Biochemist: The target is the D-alanyl carrier protein of Bacillus mycoides: MAEFKEQVLDILEEVCENDIVKENLDVQLFEEGILDSFAVVSLLVEFQERLEIEVSISDFDRDEWATPNMVIKKLEEIR

The starting binder is a nanobody, numbered sequentially along its chain: QVQLVESGGGPVEAGGSLRLSCAASGRSFEDYLVAWFRQAPGKEREFLSVLNVARGIQSIADSVKGRFTMSRDPAKITVYLQMNGLKPEDTAVYYCAAKRYRYRGGRPRLSTAVDWGQGTQVTVSS

Predicted structure:
């Protein structure tokens, strides 16, 4: 498994304090109440600090970033 | 848990400036991520800005970029939101919110617990 994918999943698990993001990479982050607005902000801060990837809040679409797999894919496209 | 108090709101004419303050009863924000949100009547709460207080790294929402900026005092007890070029559309209750980093036995970890202030009203007249 790529180191990048593992780093993204670690960040998601830490911000959400929920192991489900590593157990089900297709879990619906917003529909299941795993992410709220401040959690999203926290994620974007961590992505910048730990991965050196800047994502503005306006680019973080709840439908396009809805699952751990989708988050990984989006970050890989931006890298 | 920390109690947050916002201040500095009030009436202001369009084009004016305000500086909002967020304080935690004399406690340092050194280990905190602090954010500002606002909520206008009948609208959803809107993210404005966030600051990693220890590192001084901030992110500003595109809707207010260039007009709003965050800062902190040297002792890191107070976090500020400087608002310039205010418009009637900026009328809202402004909230600060904070999450604490926990530095135990490894890399820092951000708590999911959020401390919210009660809000301060900003009213921008045309």
């Amino acid at each position: 498994m790529a180191e990048f994918k593992e780093q993204v999943l670690d960040i998601l698990e830490e911000v959400c304090e929920n192991d489900i993001v590593k157990e089900n990479l297709d879990v619906q982050l917003f529909e299941e109440g795993i992410l709220d607005s401040f959690a999203v902000v926290s994620l974007l801060v961590e992505f910048q600090e730990r991965l050196e990837i800047e994502v503005s809040i306006s680019d973080f679409d709840r439908d396009e970033w809805a699952t751990p797999n989708m988050v990984i894919k989006k970050l890989e496209e931006i890298r | 848990q920390v109690q947050l108090v916002e201040s500095g709101g009030g009436p202001v004419e369009a084009g004016g400036s305000l500086r909002l303050s967020c304080a935690a009863s004399g406690r340092s924000f050194e280990d905190y991520l602090v954010a500002w949100f606002r909520q206008a009547p009948g609208k959803e709460r809107e993210f404005l800005s966030v600051l990693n207080v220890a590192r001084g790294i901030q992110s500003i929402a595109d809707s207010v970029k260039g007009r709003f900026t965050m800062s902190r005092d040297p002792a890191k007890i107070t976090v500020y939101l400087q608002m310039n070029g205010l418009k009637p559309e900026d009328t809202a209750v402004y909230y600060c919110a904070a999450k604490r980093y926990r530095y135990r036995g490894g890399r820092p970890r951000l708590s999911t617990a959020v401390d919210w202030g009660q809000g301060t009203q900003v009213t921008v007249s045309s």

Where do they meet?

Structural biologist: On a mostly helical face, where the target's hydrophobic F38, V41 and V45 are bordered by acidic E14, E17, E46 and E49. The binder covers it with its CDR loops and some framework. All structures and binding effects here are computed, not measured.

Biochemist: Taking that design as the parent, what does R107->D do?

Structural biologist: It comes out behind in the prediction. In CDR3, R107 forms salt bridges with the target's E14 and E46, despite lying against its positive R50. The variant has no reliable pose, plausibly because those glutamates repel aspartate.

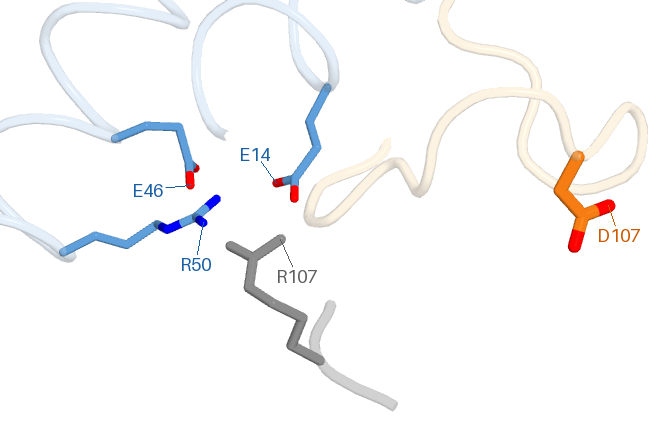
R107->D laid onto the parent's pose near target E14, E46 and R50, with the old side chain gray, the new one orange and target residues blue. Dashes in these pictures mark polar contacts in a single prediction; the text follows the consensus of the predictions, so the two can differ.

Biochemist: And N52->T/A98->L/R107->Y?

Structural biologist: The prediction is about level, so the parent stays. CDR2 position 52 loses its hydrogen bond to target E49, while L98 and Y107 find no lasting contact. New packing may compensate: binder L33 meets target F38, and binder I57 meets target Q48 and E49. R107 therefore seems dispensable in this combination.

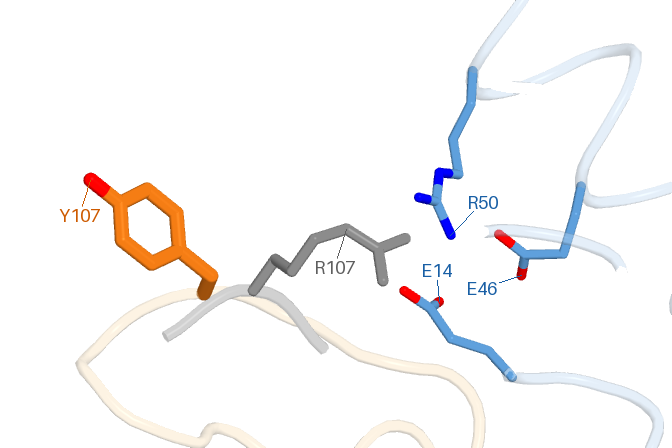
R107->Y near target E14, E46 and R50.

Biochemist: What about R55->L/S111->A?

Structural biologist: That variant is predicted to bind more weakly. R55 in CDR2 makes a salt bridge with target E49, whereas S111 in CDR3 only grazes target E17. Losing the charge is my suspect, but the replacements come together and the new pose is uncertain.

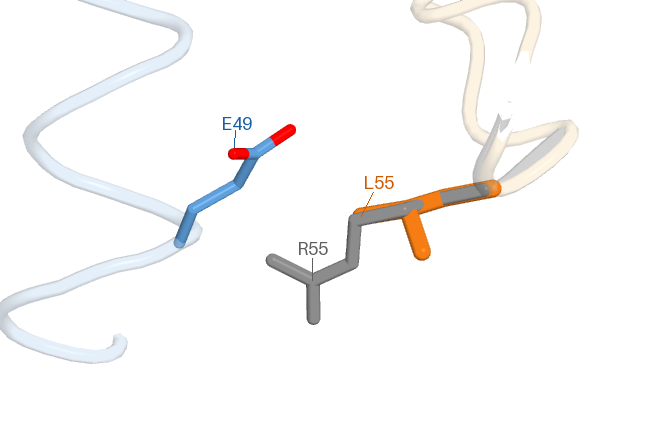
R55->L laid onto the parent's pose beside target E49.

Biochemist: How does K99->L/R107->K/L110->F fare in CDR3?

Structural biologist: It falls behind in the prediction, with no dependable pose. The parent's K99 rests on target F38 and hydrogen-bonds to S42, which binder L110 also touches. Position 107 stays positive, but leucine cannot make that hydrogen bond and phenylalanine adds bulk. Any of these changes could contribute.

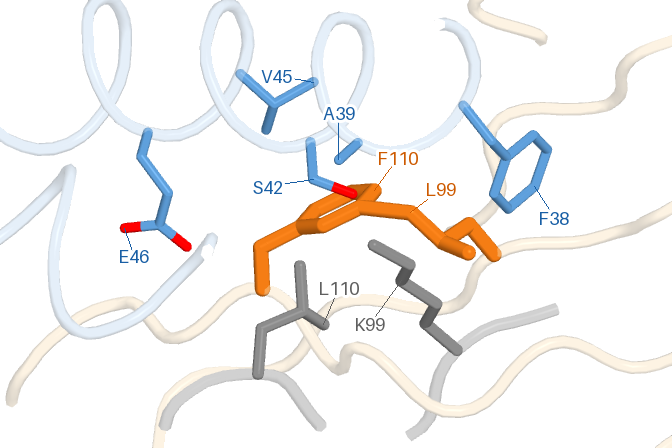
L110->F and K99->L near target F38, S42, V45 and E46.

Biochemist: What happens with N52->R/R109->K?

Structural biologist: It is predicted to bind more tightly and becomes the parent. Position 52 trades its hydrogen bond with target E49 for a salt bridge, while CDR3 position 109 just brushes target E14 either way. Binder L110 leaves target S42, and binder D62 settles against target S58. The charge pair is the likelier cause, though it isn't isolated.

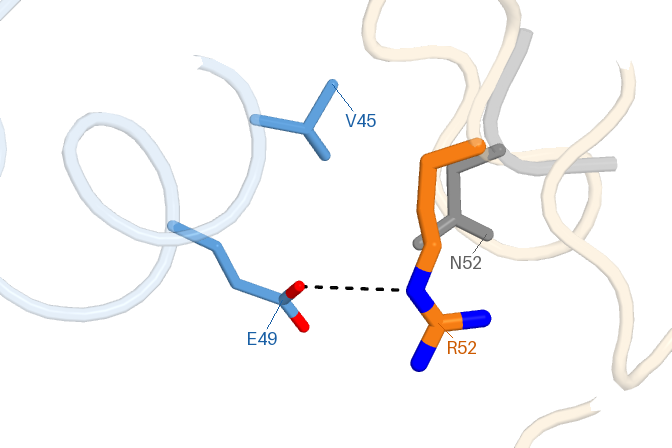
N52->R beside target V45 and E49.

Biochemist: And T112->G?

Structural biologist: This comes out ahead in the prediction and is carried forward. In CDR3, threonine lies against target E17 and hydrogen-bonds to it; glycine makes a hydrogen bond through its backbone. Binder D62 loses its packing on target S58, and binder K99 its bond to target S42. Perhaps glycine lets the loop settle more comfortably.

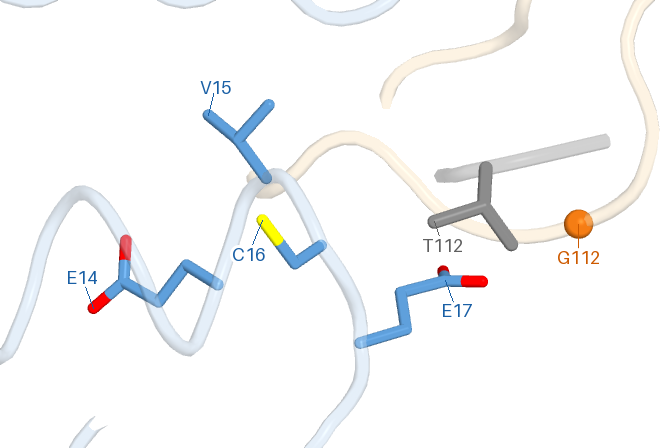
T112->G beside target E14, V15, C16 and E17.

Biochemist: What does R52->N/K109->R/V114->I give?

Structural biologist: Much weaker predicted binding, and no trustworthy pose. The reversions remove R52's salt bridge to target E49 and replace a lysine now resting on target E14. Isoleucine also enlarges a CDR3 side chain lying against target F38. Lost charge pairing and crowding are both plausible.

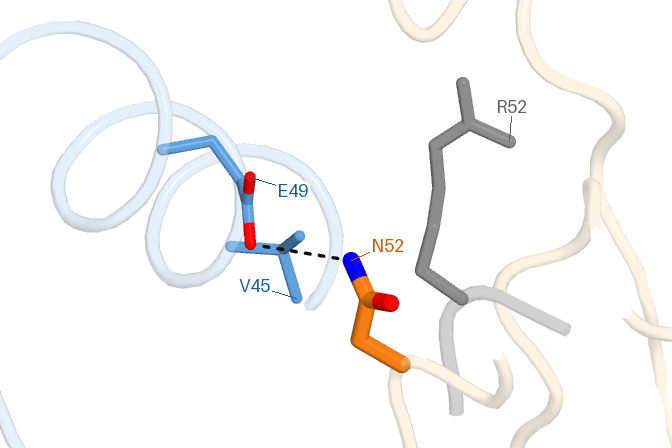
R52->N beside target V45 and E49.

Biochemist: How about K99->T alone?

Structural biologist: It comes out behind in the prediction. Threonine still touches target F38. Binder L110 and W116 gain contacts with target E46 and F38 respectively, while binder L33 and I57 lose theirs with F38 and E49. That reshuffling explains little, but a long, positive side chain may suit the acidic surroundings better.

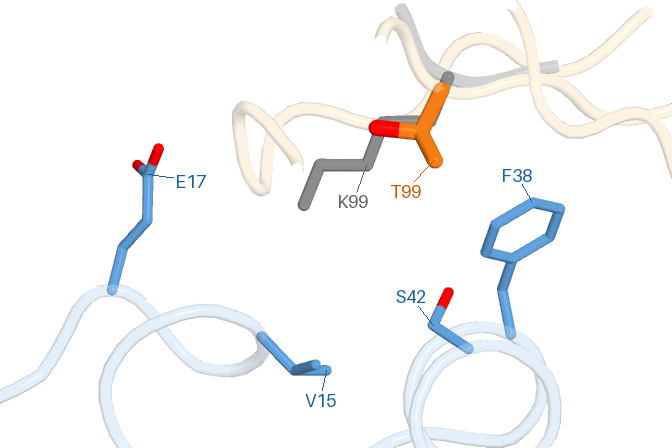
K99->T near target V15, E17, F38 and S42.

Biochemist: And G112->N?

Structural biologist: Binding is predicted to weaken. Asparagine keeps the backbone bond to target E17 and adds packing there, and binder K99 regains its bond to target S42. The contacts don't explain the loss. Since glycine outdoes both threonine and asparagine, I infer that small size or backbone freedom matters.

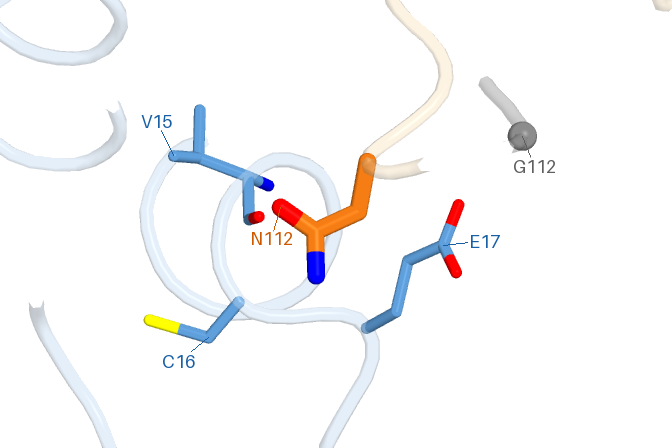
G112->N near target V15, C16 and E17, with the old binder laid onto the new pose.

Biochemist: What of L33->M/K99->R?

Structural biologist: The pair comes out ahead in the prediction, giving a new parent. In CDR1, methionine covers target F38, S42 and V45 as leucine does. Arginine stays on F38 and adds a salt bridge to target E17 and a hydrogen bond to the backbone of target V15, although binder R107 eases off target R50. Arginine's broad, charged tip probably helps, but methionine may contribute.

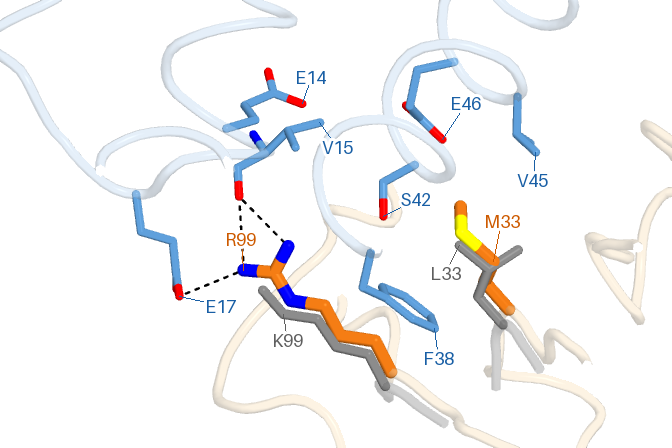
L33->M and K99->R near target V15, E17, F38, S42 and V45.

Biochemist: Then R99->E?

Structural biologist: It is predicted to bind far more weakly. Glutamate still touches target F38 and hydrogen-bonds to S42, but the links to target V15 and E17 disappear. Putting a negative charge near E17 probably adds repulsion to that loss.

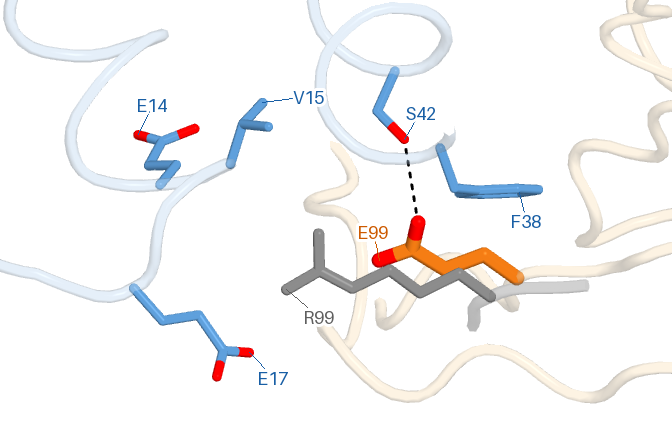
R99->E near target V15, E17, F38 and S42.

Biochemist: What about M33->H/A97->L/A98->I?

Structural biologist: That lands far behind in the prediction, without a convincing pose. In the parent, M33 and CDR3's A97 sit against target F38, and A98 skims it. A polar ring and bulkier aliphatic side chains may disrupt that fit, though I can't separate their effects.

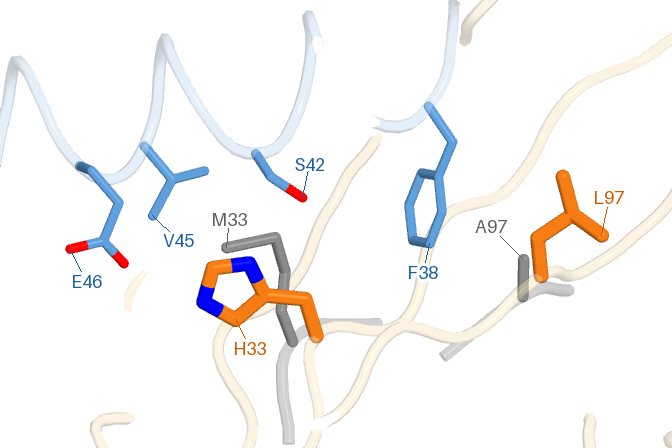
M33->H and A97->L near target F38, S42, V45 and E46.

Biochemist: And the binder replacements I57->L/K109->S?

Structural biologist: Predicted binding is much weaker. In CDR2, isoleucine lies against target Q48 and E49, whereas leucine only grazes them and V45. Serine likewise hardly reaches target E14, where lysine rests. Looser packing and a lost positive charge could both matter.

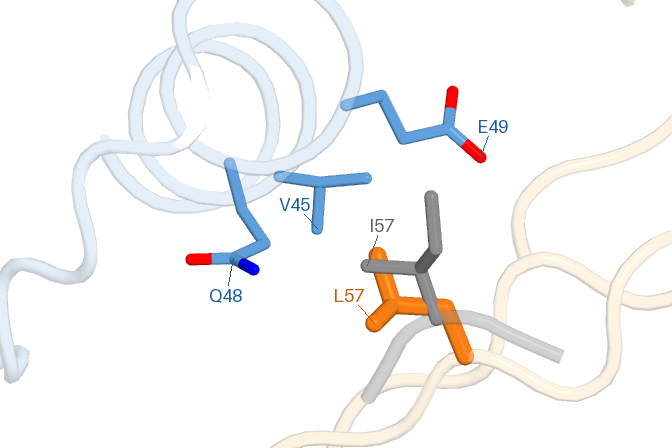
Binder I57->L beside target V45, Q48 and E49.

Biochemist: How does R55->K/Y101->R do?

Structural biologist: It comes out well behind in the prediction. K55 stays positive but loses hold of target E49. In CDR3, R101 turns tyrosine's hydrogen bond with target E46 into a salt bridge, yet sits near the like-charged target R50. Binder P108 and L110 gain contacts while binder I57 and K109 lose theirs. The new bridge apparently cannot offset the rest.

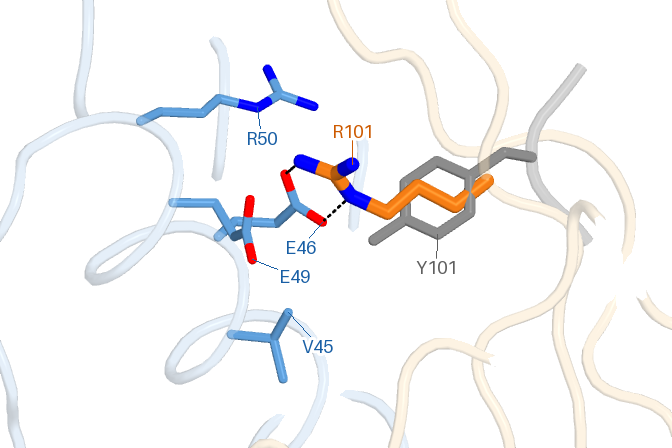
Y101->R near target V45, E46, E49 and R50.

Biochemist: And R52->Y/L110->I?

Structural biologist: This variant is predicted to bind much more weakly, and its pose is unresolved. Tyrosine cannot reproduce R52's salt bridge with target E49, and isoleucine branches differently from the leucine lying against target E46. Either could be responsible.

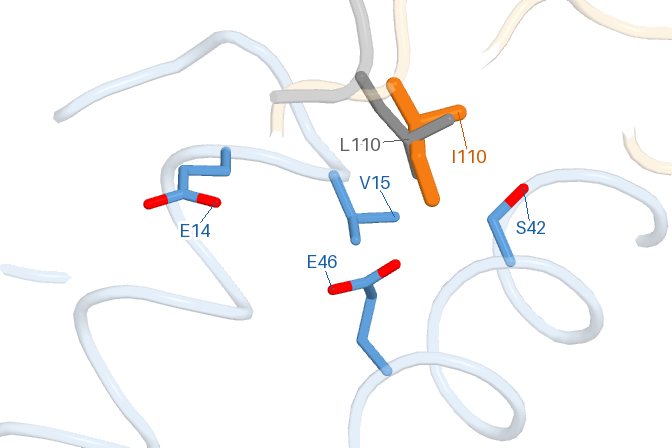
L110->I near target E14, V15, S42 and E46.

Biochemist: What happens with R99->L/R107->Q?

Structural biologist: It drops far behind in the prediction. Leucine keeps target F38 but gives up V15 and E17, and glutamine loses the salt bridge to target E14. Binder K109 takes over that bridge and L110 returns to target S42, without rescuing it. Given the earlier variants, I suspect position 99 most.

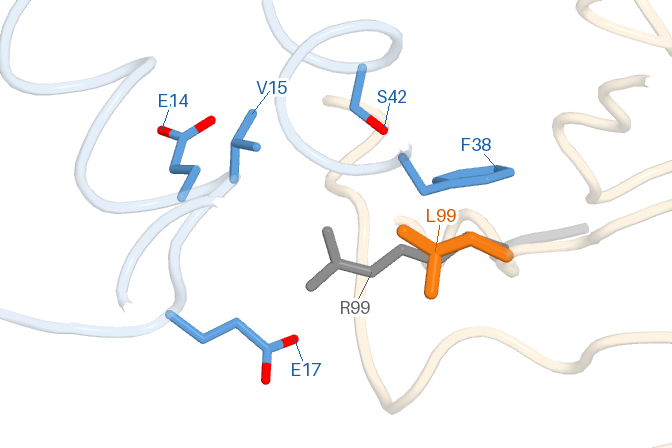
R99->L near target V15, E17, F38 and S42.

Biochemist: What about V34->I/Q58->R/Y103->S?

Structural biologist: Tighter binding is predicted, so it becomes the parent. Positions 34 in CDR1 and 103 in CDR3 have no persistent target contact before or after. In CDR2, Q58 only brushes target Q48, whereas R58 lies on target V45 and forms a salt bridge with E49, as binder I57 lets go of Q48 and E49. Arginine seems the main contributor, though the others could act indirectly.

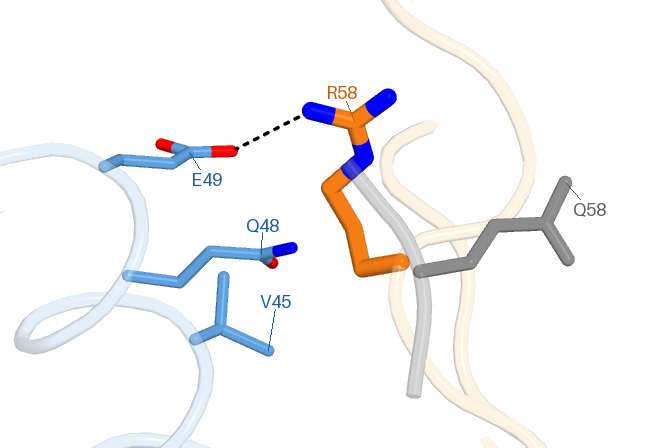
Binder Q58->R beside target V45, Q48 and E49.

Biochemist: And M33->L/R58->Q/R99->K?

Structural biologist: These reversions come out far behind in the prediction. L33 keeps target F38 and V45 but loses S42, and Q58 loses V45 and E49. K99 retains F38 and the E17 salt bridge, but not the bond to target V15's backbone. The losses probably add up.

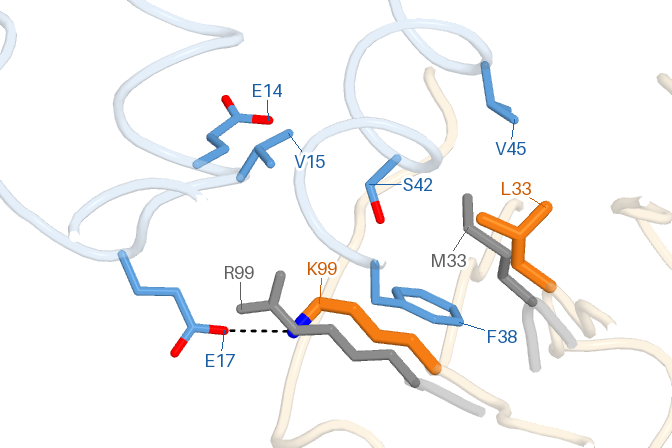
R99->K and M33->L near target V15, E17, F38, S42 and V45.

Biochemist: Which design is best overall?

Structural biologist: The one carrying L33->M/V34->I/N52->R/Q58->R/K99->R/Y103->S/R109->K/T112->G. It is predicted to bind far more tightly than the start, with a confidently modelled interface: QVQLVESGGGPVEAGGSLRLSCAASGRSFEDYMIAWFRQAPGKEREFLSVLRVARGIRSIADSVKGRFTMSRDPAKITVYLQMNGLKPEDTAVYYCAARRYRSRGGRPKLSGAVDWGQGTQVTVSS

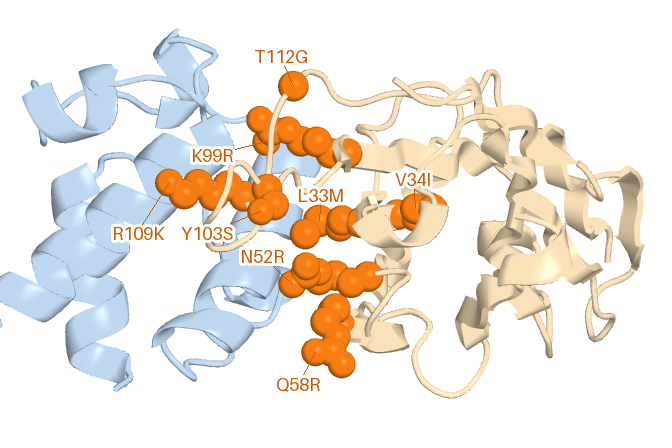
The whole final complex, with the target pale blue, the binder pale orange and side chains that differ from the start as orange spheres.

Biochemist: So what does this target want from a binder?

Structural biologist: The predictions favor a snug hydrophobic center with positive charge around it. Binder M33, F37, F47, V50, A97 and V114 cover the target's F38, V41 and V45. Arginines at binder positions 52, 55 and 58 converge on target E49, and one at 99 links target F38, E17 and the V15 backbone. Binder Y101 hydrogen-bonds to target E46, R107 and K109 attend target E14, and glycine is preferred at 112, bonding to target E17 through its backbone.

They disfavor acidic residues at binder positions 99 and 107, threonine at 99, and the larger side chains tried at 112. Less certainly, since those replacements come in groups, they argue against extra bulk around target F38, a new positive charge at binder position 101 near target R50, and giving up the arginines facing target E49.